Design review of an antibody Fv against KhpA

The target is the RNA-binding protein KhpA from Verrucomicrobiota, or possibly one domain of it: MQEFLEHVLPLLIDYPEDMVLTKQTSGKRTTFHLKVRQTDVGKVIGKHGQTIVAIRNLLSASAARHGEKAQLEIVE

The starting antibody is: VH: QVQLVQSGAEVKKPGSSVKVSCKASGYISSQAVISWVRQAPGQGLEWIGGILLVNGEANYNAKFQGRVTITVDKSTTTAYMELSSLRSEDTAVYFCARTDYSKNIIGMDVWGQGTTVTVSS VL: DIQMTQSPSSLSASVGDRVTITCKASQSIFANLAWYQQKPGKAPKFLIYAASSLYSGVPDRFSGSGSGTDFTLTISSLQPEDFATYFCQQVLGLPWTFGQGTKLEIK

The site spans helical residues including Val41, Ile45, Val53 and Arg56, a loop around His48, and a strand leading toward Glu76. Numbering runs sequentially along each chain, and residues without a heavy-chain or light-chain label are the target's. All structures and outcomes come from comparing computer-predicted interfaces, not from measurement. The baseline is the best design so far.

Variant 1 changes heavy-chain lysine 103 to threonine and heavy-chain asparagine 104 to proline. The lysine's backbone and the asparagine both hydrogen-bond to Arg56. By the model, binding is about as likely as before, so the baseline stands. Proline gives up its Arg56 bond, but the backbone of heavy-chain Ser102 gains one, perhaps compensating.

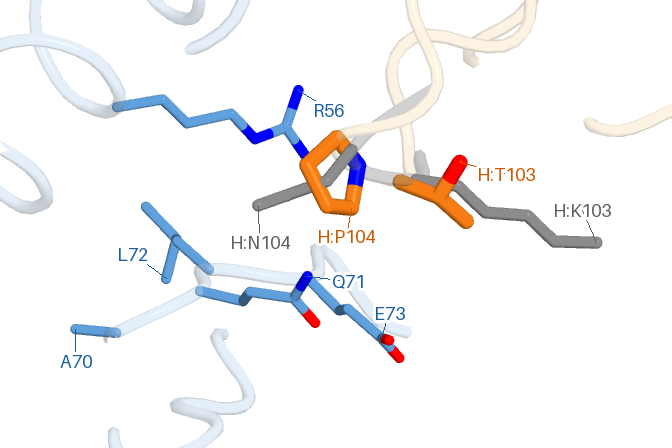
Heavy-chain lysine 103 to threonine and asparagine 104 to proline near Arg56 and Gln71, with old side chains gray, new ones orange and target residues blue. Here and below, any dashes link polar atoms that lie close in one sampled model; the text follows the consensus of the predictions, so the two can differ.

Variant 2 changes heavy-chain valine 33 to isoleucine and light-chain leucine 92 to aspartate. The valine rests against His48, while the leucine grazes Gln50 and Asn57. The predicted chance of binding hardly moves, and neither change is kept. Isoleucine retains His48 and aspartate hydrogen-bonds to Asn57, a gain possibly offset by losses at Glu76 and Val53.

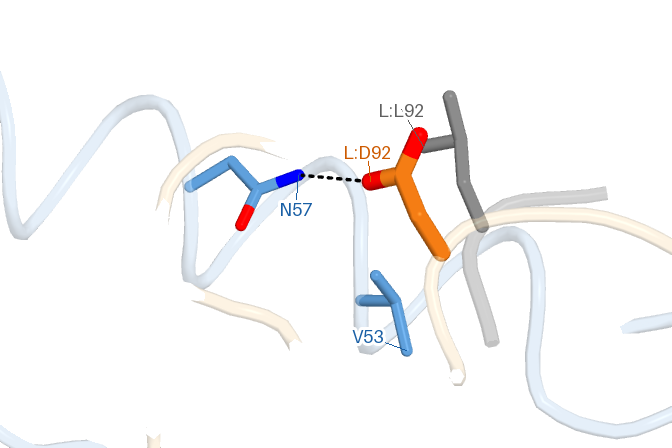
Light-chain leucine 92 to aspartate, with Val53 and Asn57.

Variant 3 changes light-chain leucine 94 to glycine and light-chain tryptophan 96 to leucine. Both original residues contact His48, and the leucine also meets Lys47 and Gln50. This variant is more likely to bind, by the model, and becomes the baseline. Both replacements only skim the target loop, while heavy-chain backbone bonds form to Glu76 and Arg56. Removing bulk may let the heavy chain settle better.

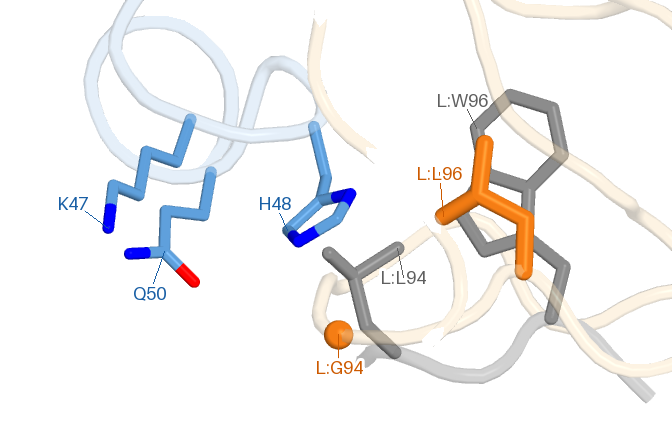
Light-chain leucine 94 to glycine and tryptophan 96 to leucine, with Lys47, His48 and Gln50.

Variant 4 changes heavy-chain alanine 32 to serine and heavy-chain asparagine 104 to aspartate. The alanine has no stable contact; the asparagine meets Arg56, Gln71 and the Leu72 backbone. The model finds binding more likely, and both changes carry forward. Aspartate keeps those partners and forms a salt bridge with Arg56. This charge pairing is the likelier cause, since serine also lacks stable contact, though neither is tested alone.

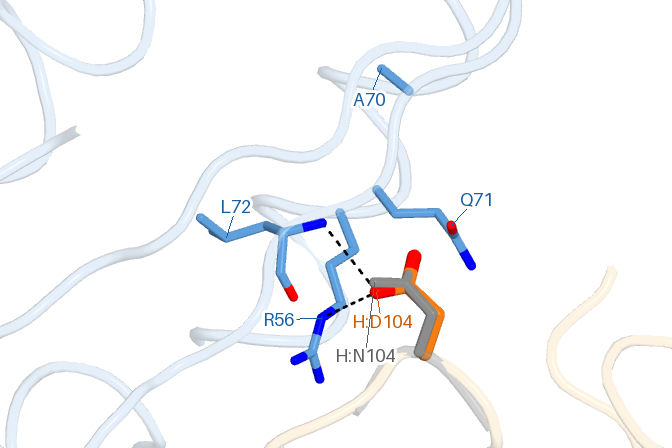
Heavy-chain asparagine 104 to aspartate, with Arg56, Gln71 and Leu72.

Variant 5 changes heavy-chain serine 30 to glutamine and light-chain glycine 94 to asparagine. The serine hydrogen-bonds to Glu76, and the glycine's backbone to Gln50. Binding is predicted to be less likely, so both are dropped. Asparagine lies against His48, and glutamine holds Glu76 through its backbone alone. The lost hydrogen bonds may contribute.

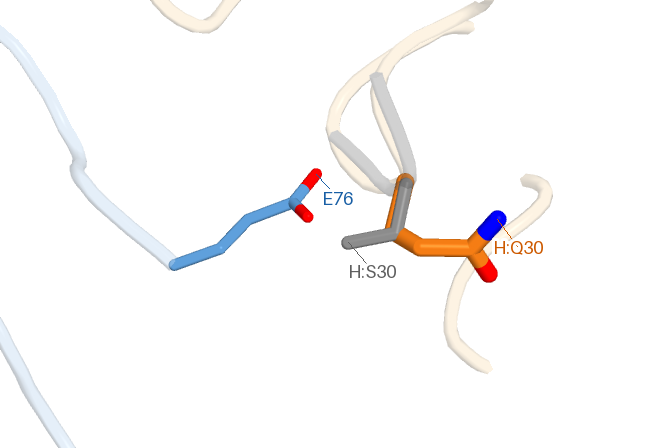
Heavy-chain serine 30 to glutamine, with Glu76.

Variant 6 changes heavy-chain serine 102 to glycine and heavy-chain lysine 103 to threonine. Both backbones bond to Arg56, the serine's also to Ile74, and the lysine forms a salt bridge with Glu73. More likely to bind by the model, this becomes the baseline. The backbone bonds survive, the bridge disappears, and heavy-chain Gln31 gains a bond to the Ile74 backbone. The bridge seems dispensable, but the contacts do not clearly explain the gain.

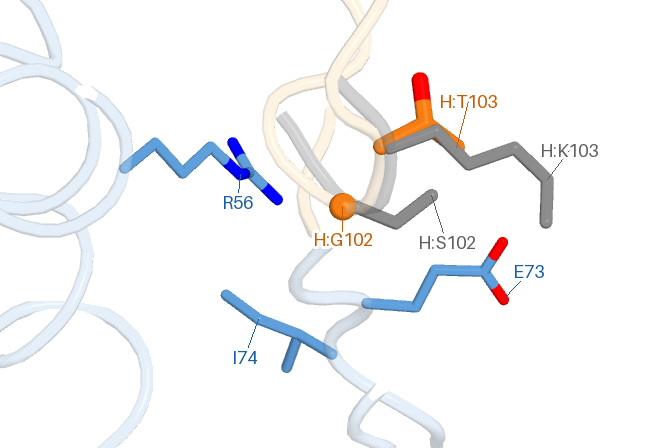
Heavy-chain serine 102 to glycine and lysine 103 to threonine, with Arg56, Glu73 and Ile74.

Variant 7 changes heavy-chain serine 30 to lysine and heavy-chain threonine 103 to glutamate. The serine now only brushes Glu76, and the threonine's backbone bonds to Arg56. Modelled binding is about equally likely, leaving the baseline in place. Lysine bonds to Glu76 and glutamate to Arg56, both through the backbone, which may explain why the new charges matter little.

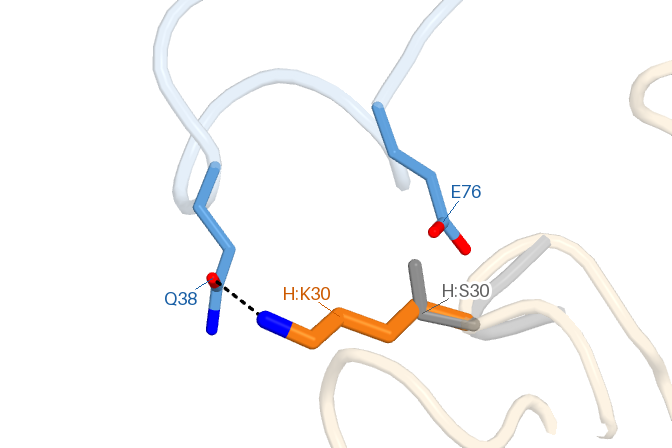
Heavy-chain serine 30 to lysine, with Gln38 and Glu76.

Variant 8 changes heavy-chain glutamine 31 to alanine, heavy-chain glycine 102 to serine and light-chain glycine 94 to leucine. The glutamine touches Ile45, Ile74 and Glu76; the heavy-chain glycine bonds to Arg56 and Ile74, the light-chain one to His48. The model rates binding more likely, and all three are kept. Alanine retains Ile45, serine preserves the backbone bonds, and leucine again covers Lys47, His48 and Gln50. Renewed packing around His48 may help, suggesting that removing this leucine is not what benefits variant 3.

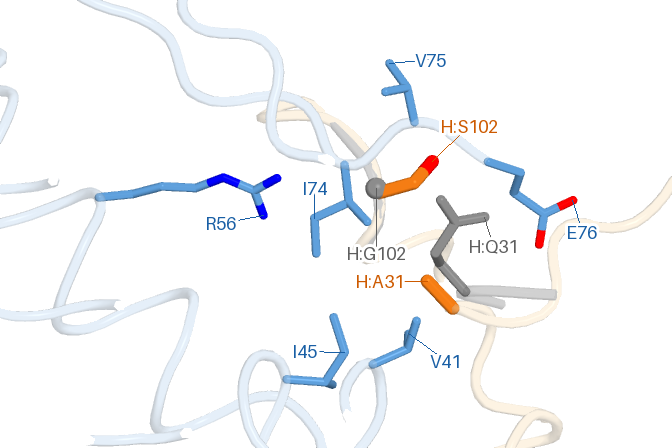
Heavy-chain glutamine 31 to alanine and glycine 102 to serine, with Ile45, Arg56, Ile74 and Glu76.

Variant 9 changes heavy-chain valine 54 to isoleucine and heavy-chain tyrosine 101 to histidine. The valine meets Val41; the tyrosine nestles among Ile45, His48, Gly49, Ile52 and Val53, hydrogen-bonding to the His48 backbone. By the model, the result is far less likely to bind and is set aside. Isoleucine keeps Val41, but histidine packs against only Gly49 and Ile52 and loses the His48 bond. Its smaller, more polar ring probably underfills this hydrophobic patch.

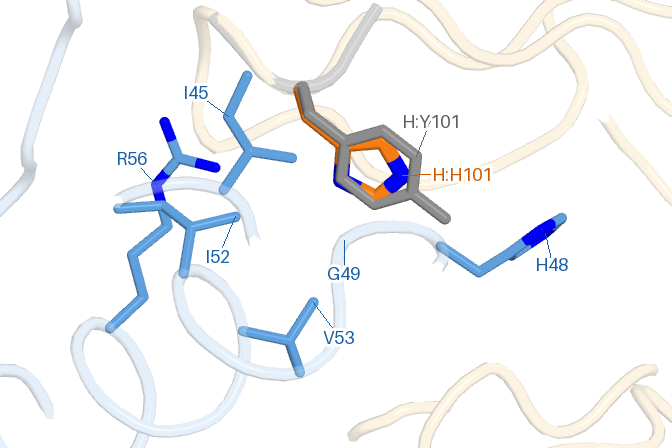
Heavy-chain tyrosine 101 to histidine, with Ile45, His48, Ile52 and Val53.

Variant 10 changes heavy-chain glycine 50 to asparagine, heavy-chain valine 54 to alanine and heavy-chain threonine 103 to isoleucine. The originals respectively graze His48, touch Val41 and bond to Arg56. The predicted likelihood of binding falls sharply, and none is kept. Alanine retains Val41 and isoleucine adds Glu73, but asparagine finds no stable partner, and neighbors lose His48 and Ile45. A side chain replacing glycine may disturb their packing.

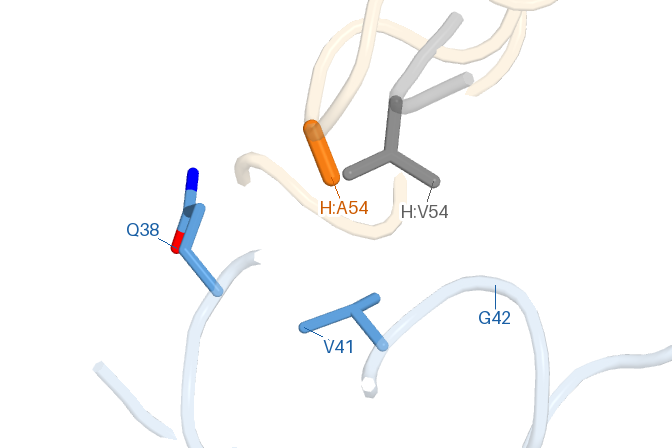
Heavy-chain valine 54 to alanine, with Gln38, Val41 and Gly42.

Variant 11 changes heavy-chain asparagine 59 to aspartate and heavy-chain tyrosine 101 to isoleucine. The asparagine touches Lys47, and the tyrosine fills the patch between Ile45 and Val53. Binding becomes far less likely in the model, so the baseline holds. Aspartate keeps Lys47, while isoleucine retains Ile45 and Gly49 but loses His48, Ile52 and Val53. Hydrophobicity alone apparently cannot replace tyrosine's ring and hydroxyl.

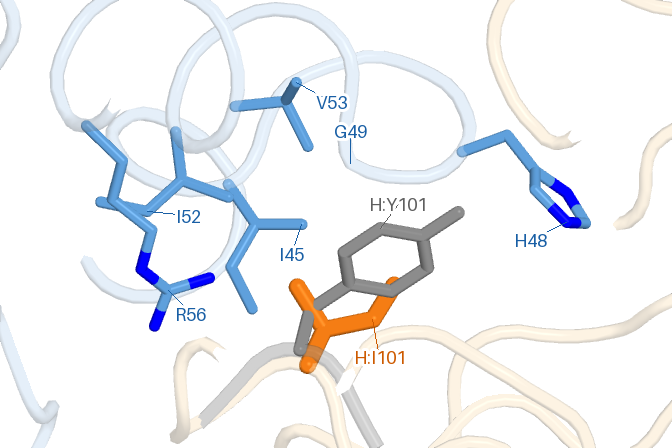
Heavy-chain tyrosine 101 to isoleucine, with Ile45, His48, Ile52 and Val53.

Variant 12 changes heavy-chain aspartate 104 to tryptophan and light-chain leucine 94 to glutamine. The aspartate engages Arg56, Gln71 and Leu72; the leucine covers Lys47, His48 and Gln50. The model judges this far less likely to bind, and it is discarded. Tryptophan keeps only Gln71, and glutamine only His48. Losing the salt bridge and loop packing could both contribute.

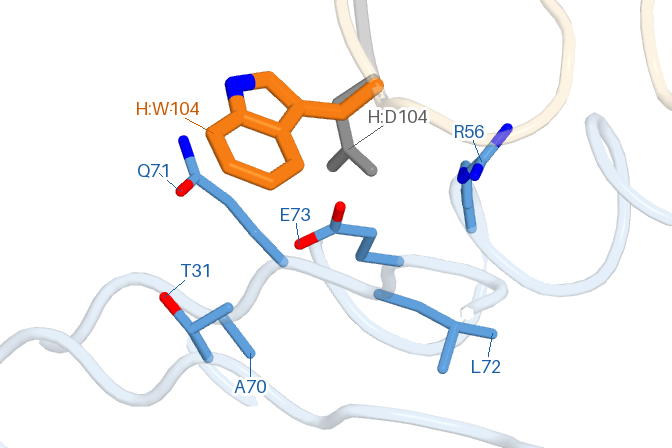
Heavy-chain aspartate 104 to tryptophan, with Arg56, Gln71 and Leu72.

Variant 13 changes heavy-chain alanine 31 to glycine and heavy-chain glycine 50 to leucine. The alanine sits against Ile45, and the original glycine just reaches His48. Predicted binding is much less likely, and neither change survives. The new glycine nearly loses Ile45, while leucine meets His48 as heavy-chain Val33 and heavy-chain Trp47 lose it, suggesting crowding.

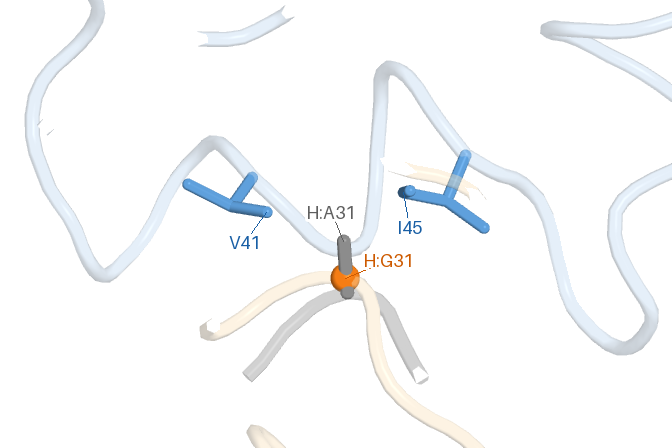
Heavy-chain alanine 31 to glycine, with Val41 and Ile45.

Variant 14 changes heavy-chain glycine 56 to serine and light-chain phenylalanine 30 to leucine. Neither original residue touches the target consistently. The pair makes binding more likely, by the model, and joins the baseline. Leucine settles against Asn57, possibly extending the interface, though serine, still without stable contact, could help indirectly.

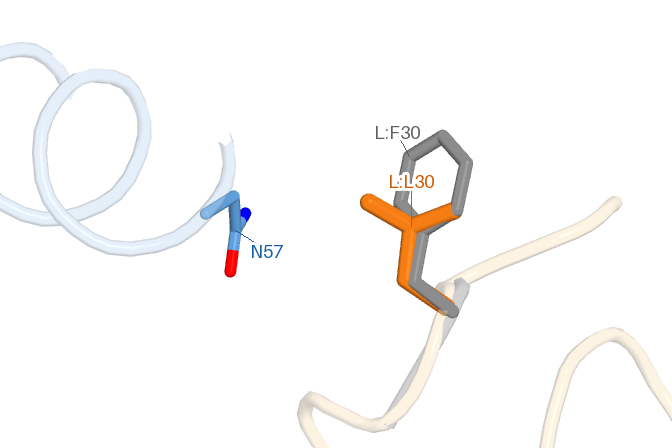
Light-chain phenylalanine 30 to leucine, with Asn57.

Variant 15 changes heavy-chain aspartate 104 to glycine and light-chain valine 91 to asparagine. The aspartate pairs with Arg56, and the valine skims Val53. This is less likely to bind in the model and is not retained. Asparagine also only skims Val53, while glycine forfeits the salt bridge and Leu72 bond, the probable cost.

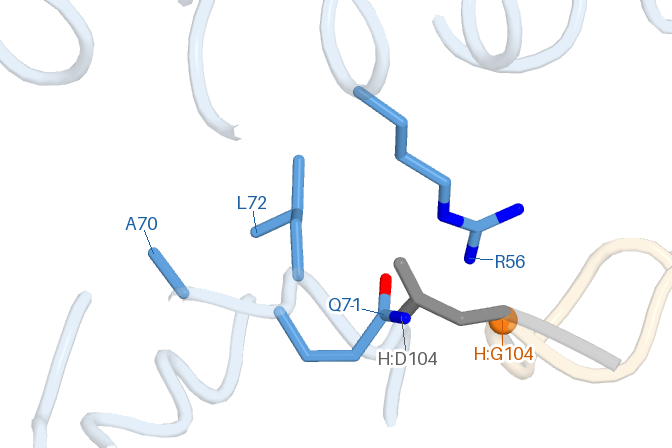
Heavy-chain aspartate 104 to glycine, with Arg56, Gln71 and Leu72.

Variant 16 changes heavy-chain serine 29 to asparagine, heavy-chain alanine 31 to serine and heavy-chain valine 33 to asparagine. The originals respectively brush Glu76, contact Ile45 and contact His48. The model makes binding far less likely, and the baseline stays. All three replacements touch the target only faintly, suggesting that polar groups substitute poorly for the small nonpolar ones.

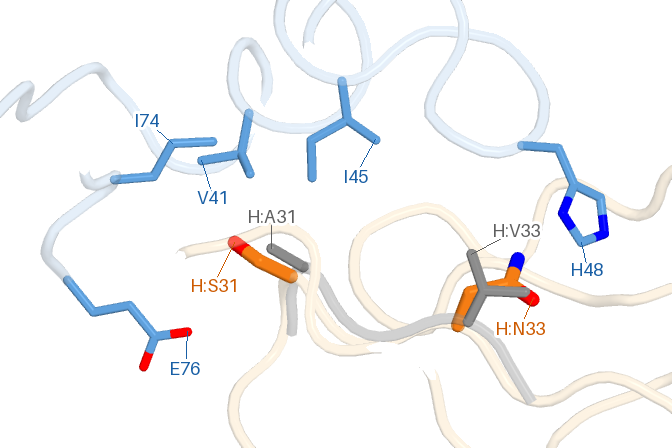
Heavy-chain alanine 31 to serine and valine 33 to asparagine, with Ile45 and His48.

Variant 17 changes heavy-chain glycine 50 to asparagine and heavy-chain leucine 52 to tryptophan. The glycine grazes His48, and the leucine rests against Ile45. Binding is computed to be far less likely, so both are dropped. Tryptophan reaches Ile45, His48 and Gly49, but asparagine has no stable partner. Heavy-chain Val33 and heavy-chain Trp47 lose His48, as with every replacement of this glycine, which may outweigh the added contacts.

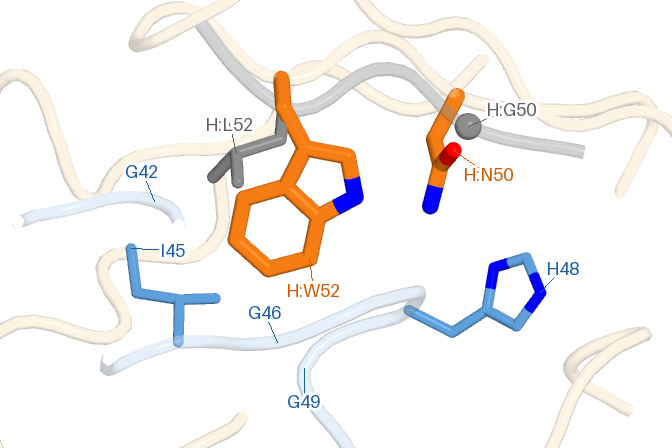
Heavy-chain leucine 52 to tryptophan and glycine 50 to asparagine, with Ile45, His48 and Gly49.

The best design is variant 14, which builds on variants 3, 4, 6 and 8 and is predicted to be far more likely to bind than the start: VH: QVQLVQSGAEVKKPGSSVKVSCKASGYISSASVISWVRQAPGQGLEWIGGILLVNSEANYNAKFQGRVTITVDKSTTTAYMELSSLRSEDTAVYFCARTDYSTDIIGMDVWGQGTTVTVSS VL: DIQMTQSPSSLSASVGDRVTITCKASQSILANLAWYQQKPGKAPKFLIYAASSLYSGVPDRFSGSGSGTDFTLTISSLQPEDFATYFCQQVLGLPLTFGQGTKLEIK

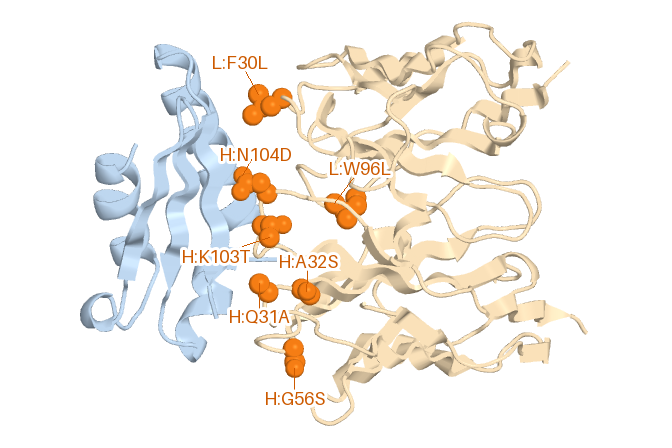
The final complex, with the target pale blue, the binder pale orange and side chains differing from the start as orange spheres.

The predictions favor an interface built on heavy-chain Tyr101, whose ring covers the hydrophobic patch, and heavy-chain Asp104, whose carboxylate pairs with Arg56. The residues between them bond through their backbones to Arg56 and Ile74 and tolerate more variety. Around Ile45 and His48, the model prefers modest nonpolar side chains: alanine and valine at heavy-chain positions 31 and 33, and leucines at light-chain positions 94 and 96. At the edges, light-chain Leu30 meets Asn57 and heavy-chain Ser30 bonds to Glu76.

Because changes come in groups, these preferences are inferences. The predictions argue against replacing the central tyrosine or aspartate, making the nonpolar contacts polar, or adding a side chain at heavy-chain Gly50.